# Tuning a minibinder against a DUF6504 protein

The binder covered a sheet of mixed aromatic and charged side chains, together with an adjoining loop bearing a pair of tryptophans. This surface belonged to the target, a DUF6504 domain-containing protein from Streptosporangiales. All structures and binding effects described here were computed, not measured.

Target sequence: MSRSYGEPVDVWLVDGRPSRFVWHGRLYTVLRVLDHWVTTRDWWRDRNPEAEETTAREFWQVEATPDKEIGVYELRHDEASGGWMLSRAWD

Starting 89-residue minibinder: SNYTDKEIEEIVKKILRKAIEIREKYGDNSKALEYVKKEFKKYLPDLVEEVEEFIFESPGFLQLKFKLKNGKMTGLHSESKEELEEFLN

Each mutant was built from and compared with the reference, the best design so far. Residues belong to the binder unless assigned to the target.

## Mutant 1

The binder with D5E, I55T and H77N was predicted to bind far more avidly than the starting design, and became the reference. In strand 3, N77 kept histidine's backbone hydrogen bond to target R57, added a side-chain bond and reached target T39. E5 lost a salt bridge to target R47, and T55 largely withdrew from target R88. Their contributions could not be separated here.

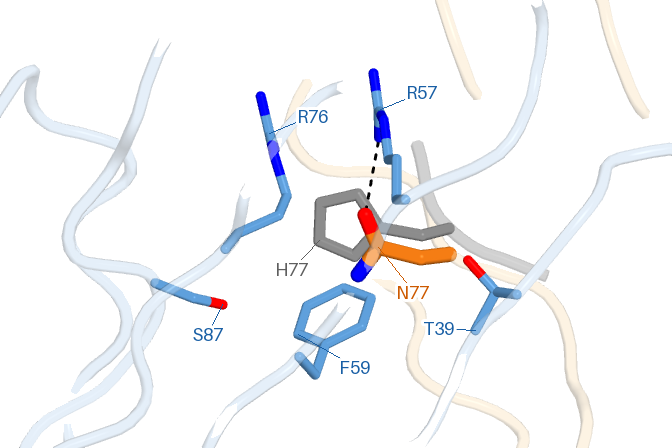
H77N with target T39, R57, F59, R76 and S87 (old side chain gray, new orange, target blue). Each close-up shows one of several predicted models, with close polar atoms joined by dashes; the description keeps to bonds found in a majority of the models.

## Mutant 2

Together, Q63R, F66L and T74L greatly hurt predicted binding and were discarded. In strand 2, R63 paired with target E74 but brought positive charge near target R88. L66 still met target W43, while L74 lost threonine's hydrogen bond to the backbone of target V38. Either the repulsion or the missing bond may have mattered.

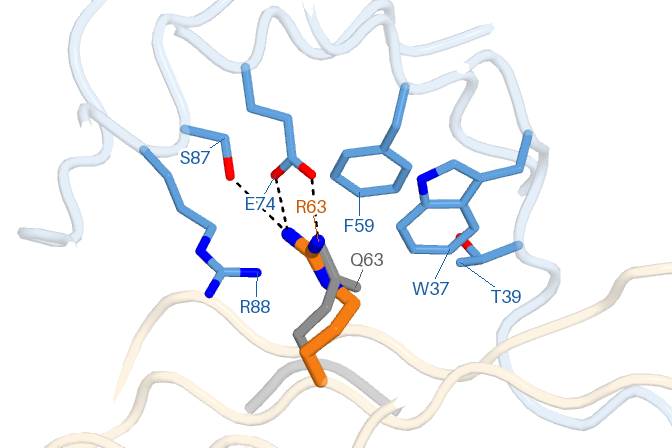
Q63R with target W37, T39, F59, E74, S87 and R88.

## Mutant 3

According to the model, K67F with E79R decreased binding, so the reference stood. Position 67 had no lasting target contact in either form. At loop position 79, a salt bridge to target R76 gave way to neighboring positive charges, which may have outweighed a new hydrogen bond to the backbone of target Y5.

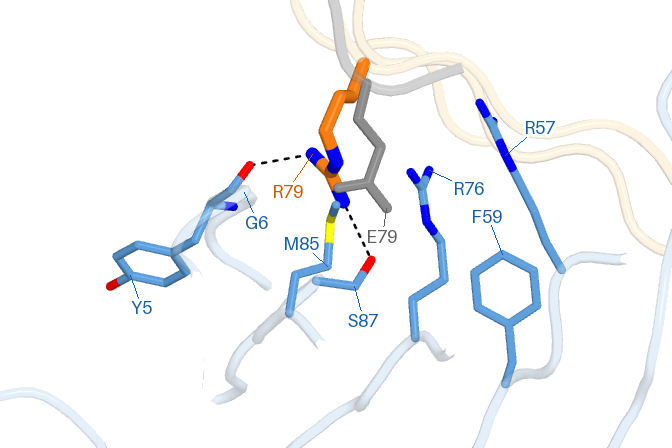
E79R with target Y5, G6, R76, M85 and S87.

## Mutant 4

With I8E, binding was expected to decrease, and the change was dropped. In helix 1, I8 had rested against target W44, whereas E8 paired with target R47. A salt bridge apparently could not replace nonpolar cover for the tryptophan.

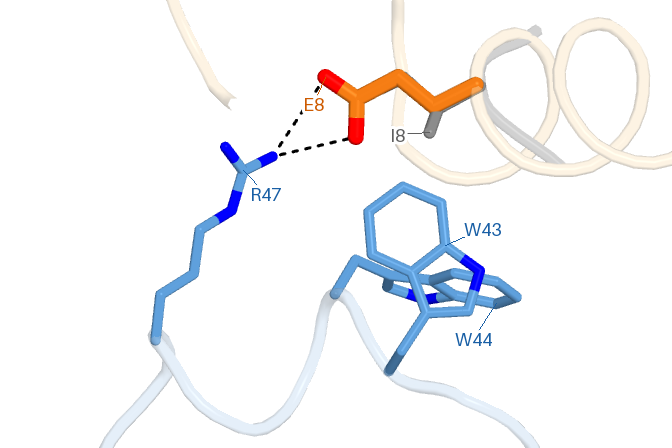
I8E with target W43, W44 and R47.

## Mutant 5

In predicted binding, F66Q, L68F and S78D were a large step backward and were rejected. F66 and L68 had both contacted target W43 from strand 2, while S78 had grazed target R57. The mutant could not be placed reliably on the target, so disruption around the tryptophan remained a conjecture.

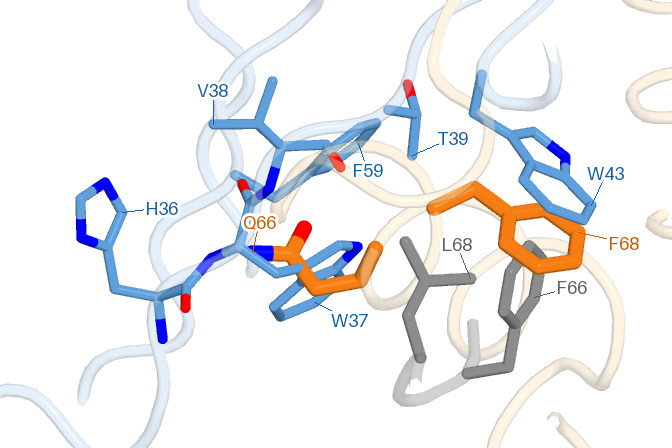
F66Q and L68F laid onto the reference's pose, with target H36, W37, V38, T39, W43 and F59.

## Mutant 6

The modelled complex bearing N77P was likely looser, so N77 stayed. Proline still touched target T39 and F59 but lost the hydrogen bonds to target R57. With neither a backbone NH nor a polar side chain, it was probably ill suited to this strand position.

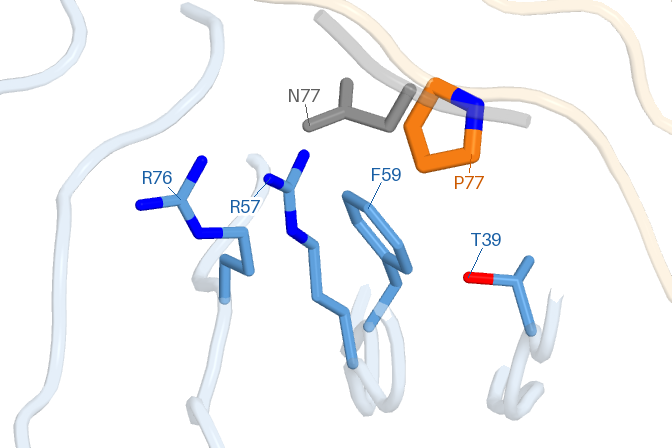
N77P with target T39, R57, F59 and R76.

## Mutant 7

The binder with E10K, E53N and E57N was predicted to bind less avidly and was set aside. Position 10 made no stable target contact. In strand 1, N53 gave up a salt bridge to target R88, a loss that N57's new hydrogen bond to target S4 perhaps failed to offset.

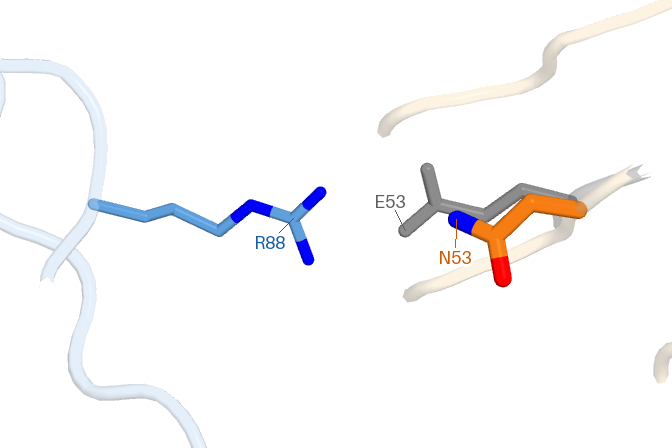
E53N with target R88.

## Mutant 8

The pair L64V and M73F hurt computed binding and was not kept. L64 had only brushed target T39, and V64 made no regular contact. Position 73 remained marginally in touch with target V38. These faint contacts did not explain the loss.

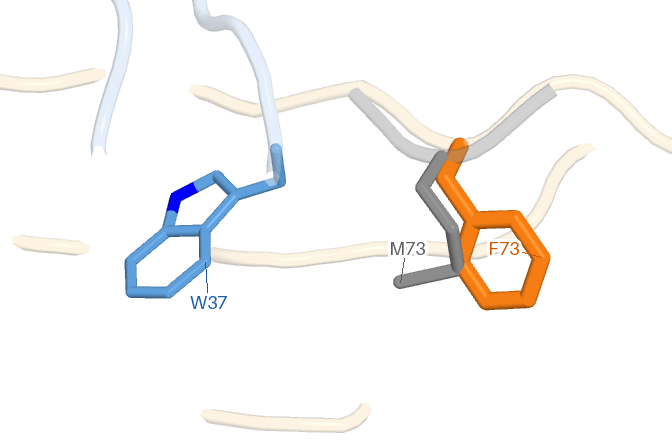
M73F with target W37.

## Mutant 9

In the model, F61W left binding essentially unaffected, and F61 was retained. Both rings lay against target S4 and R88 from strand 2. Tryptophan added hydrogen bonding to the target backbone at Y5 and S87, without evident benefit.

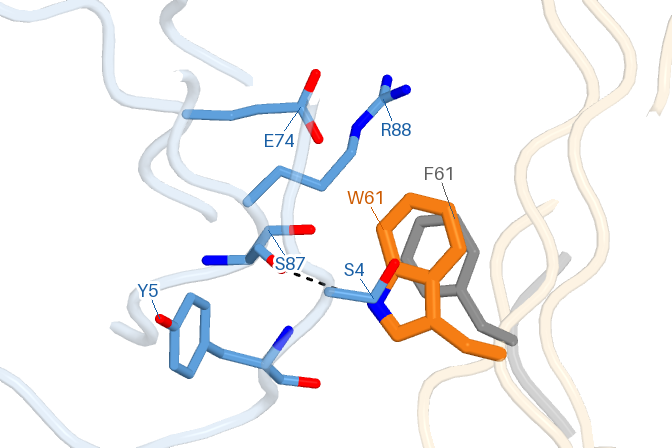
F61W with target S4, Y5, E74, S87 and R88.

## Mutant 10

With F66L alone, binding was expected to increase, giving a new reference. Leucine preserved the contact with target W43, which F40 of helix 2 now also reached as L76 lost touch. The smaller side chain may have let the pocket settle around the tryptophan. This result pointed to Q63R, T74L or both as the burden in mutant 2.

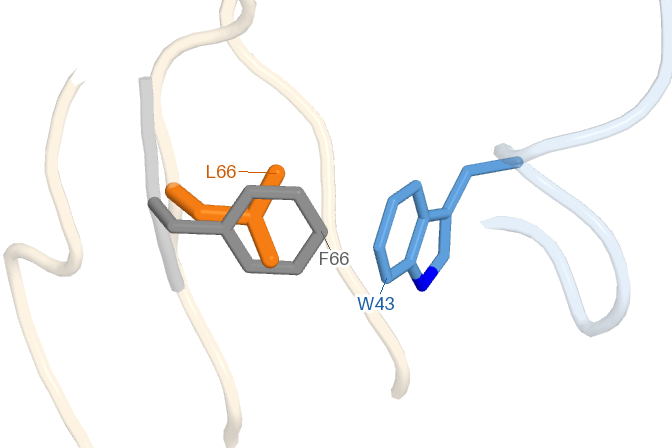
F66L with target W43.

## Mutant 11

For predicted binding, T74M with E79W was a major setback, and neither was adopted. M74 lay against target T40 and W43, while V12 lost contact with that tryptophan, suggesting a disturbed pocket. W79 exchanged polar bonds to target R76 and S87 for packing against target G6 and M85. Either change could have been responsible.

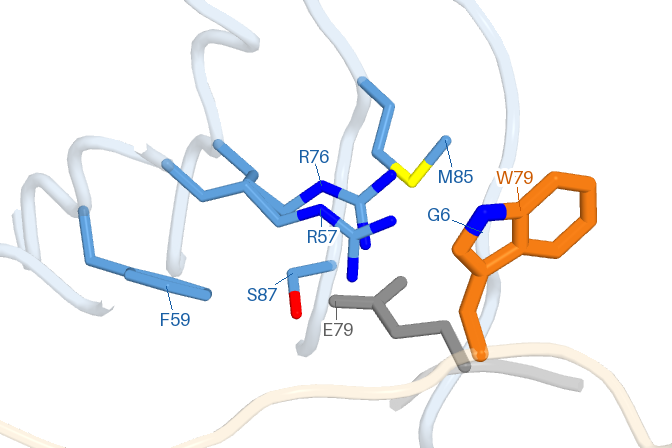
E79W with target G6, R76, M85 and S87.

## Mutant 12

The complex bearing E83Q was predicted to be much looser, so E83 remained. In helix 3, glutamine offered only a hydrogen bond to target R57 where glutamate had formed a salt bridge. Because the two are similar in size, the charge probably made the difference.

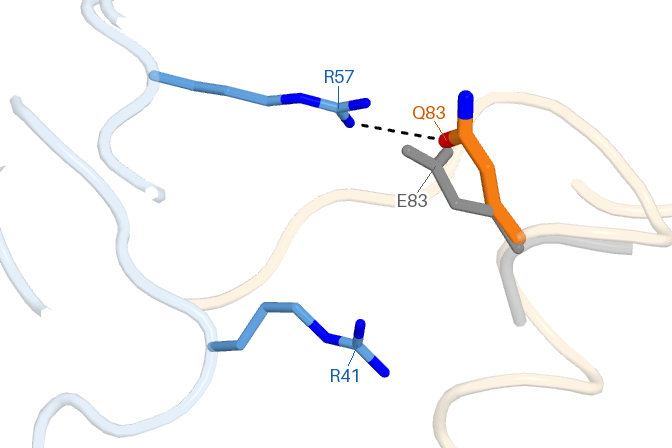
E83Q with target R41 and R57.

## Mutant 13

The binder with E79Q was expected to bind about as avidly as the reference, which stood. Q79 lost the salt bridge to target R76 but kept the hydrogen bond to target S87. That bridge thus seemed dispensable, leaving bulk, repulsion or the accompanying changes as likelier explanations for mutants 3 and 11.

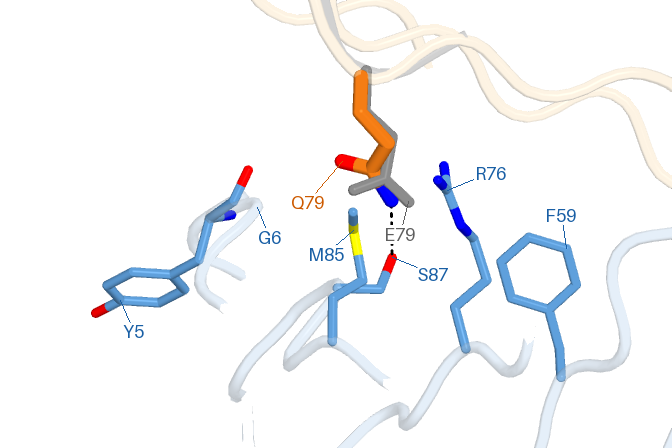
E79Q with target R76, M85 and S87.

## Mutant 14

On evaluation, L76Y helped predicted binding and entered the reference. Both side chains met target R41 from strand 3. An aromatic ring can offer arginine a broader surface and a cation–π attraction, although the contacts alone did not establish this.

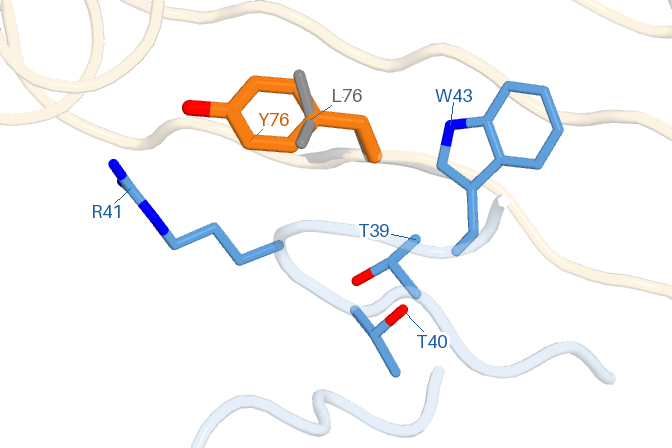
L76Y with target T39, T40, R41 and W43.

## Mutant 15

According to the model, T74V sharply decreased binding, so T74 stayed. Valine, nearly threonine's shape, still touched target W43 but lacked the hydroxyl that bonded to the backbone of target V38. V12 and F40 also lost contact with the tryptophan. The hydroxyl probably helped organize this region, consistent with the losses in mutants containing T74L and T74M, although its bond did not appear in every reference.

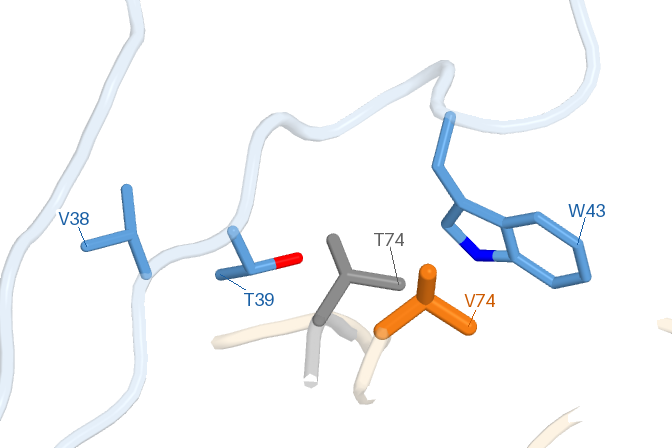
T74V with target V38, T39 and W43.

## Mutant 16

With F87Y, binding was expected to stay roughly level, and the reference was unchanged. In helix 3, tyrosine gained a hydrogen bond to the backbone of target R41 but lost contact with target W44, possibly an even trade.

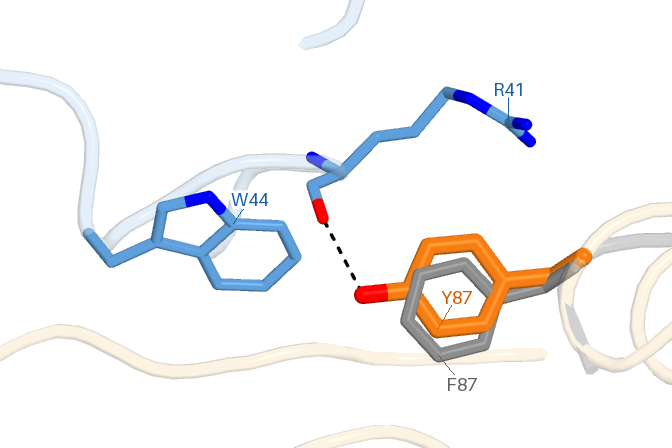
F87Y with target R41 and W44.

## Mutant 17

In computed binding, M73R with S78A was an improvement, and both were carried forward. Methionine had scarcely engaged the target, whereas R73 formed a salt bridge with target D35 and a hydrogen bond to the backbone of target H36. Position 78 still only grazed target R57. Arginine seemed the likelier contributor, but was not tested alone.

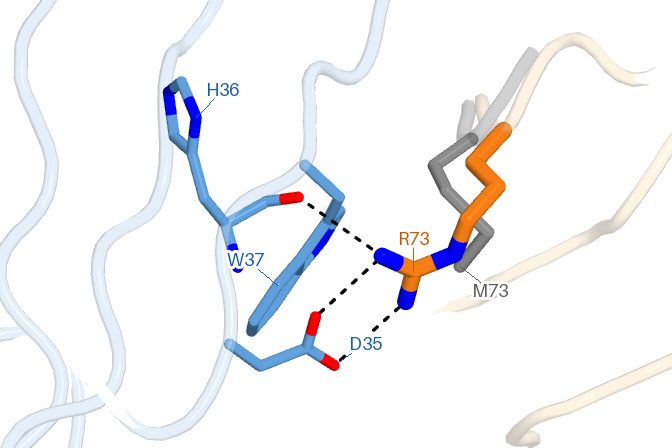
M73R with target D35, H36 and W37.

## Mutant 18

The modelled complex bearing E5D was likely about as tight as the reference, so E5 was kept. In helix 1, aspartate retained the salt bridge to target R45, added another to target R47 and touched target W44. This neutral reversion hinted that mutant 1 owed more to I55T or H77N, though the surrounding sequence had since changed.

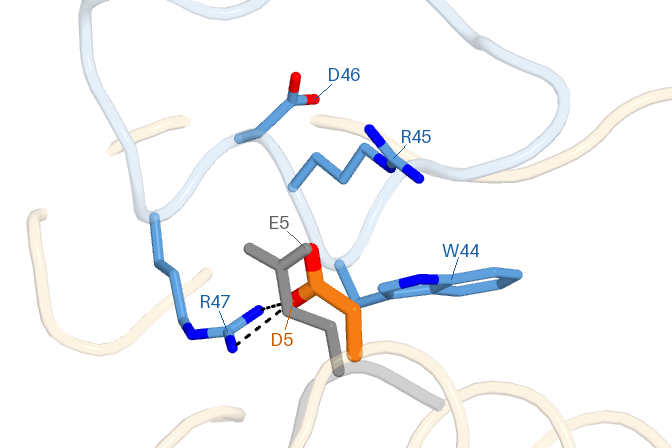
E5D with target W44, R45, D46 and R47.

## The final design

The best design was mutant 17, predicted to bind far better than the start. It carried D5E, I55T, F66L, M73R, L76Y, H77N and S78A.

Final sequence: SNYTEKEIEEIVKKILRKAIEIREKYGDNSKALEYVKKEFKKYLPDLVEEVEEFTFESPGFLQLKLKLKNGKRTGYNAESKEELEEFLN

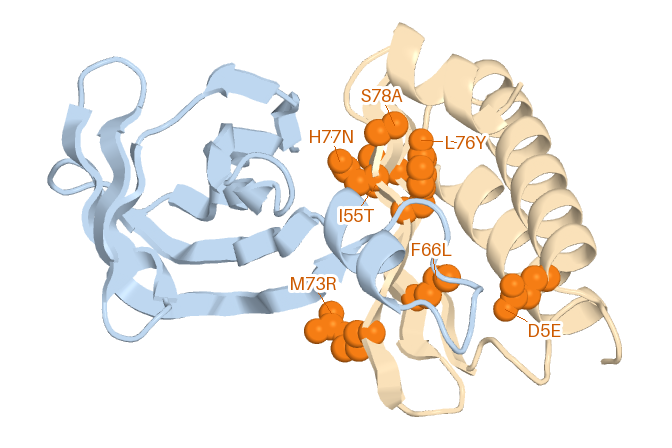
The final complex, with the target pale blue, the binder pale orange and side chains differing from the start as orange spheres.

## What this target wants

The predictions favored a nonpolar cradle for target W43 and W44, including I8, V12, F40, L47, L66 and L68, with leucine preferred to phenylalanine at 66. Along strand 3, they favored a small hydroxyl-bearing residue at 74, tyrosine at 76 against target R41, and a hydrogen-bonding asparagine at 77.

They also favored an acid at 83 facing target R57 and, less certainly, an acid at 53 facing target R88 and arginine at 73 facing target D35. Positions 5, 61, 79 and 87 tolerated conservative changes. The choices to avoid, by these predictions, were glutamate at 8, nonpolar replacements at 74, proline at 77 and loss of the charge at 83. Mutants with combined changes also cautioned against placing arginine at 63 or 79, beside the target's own arginines.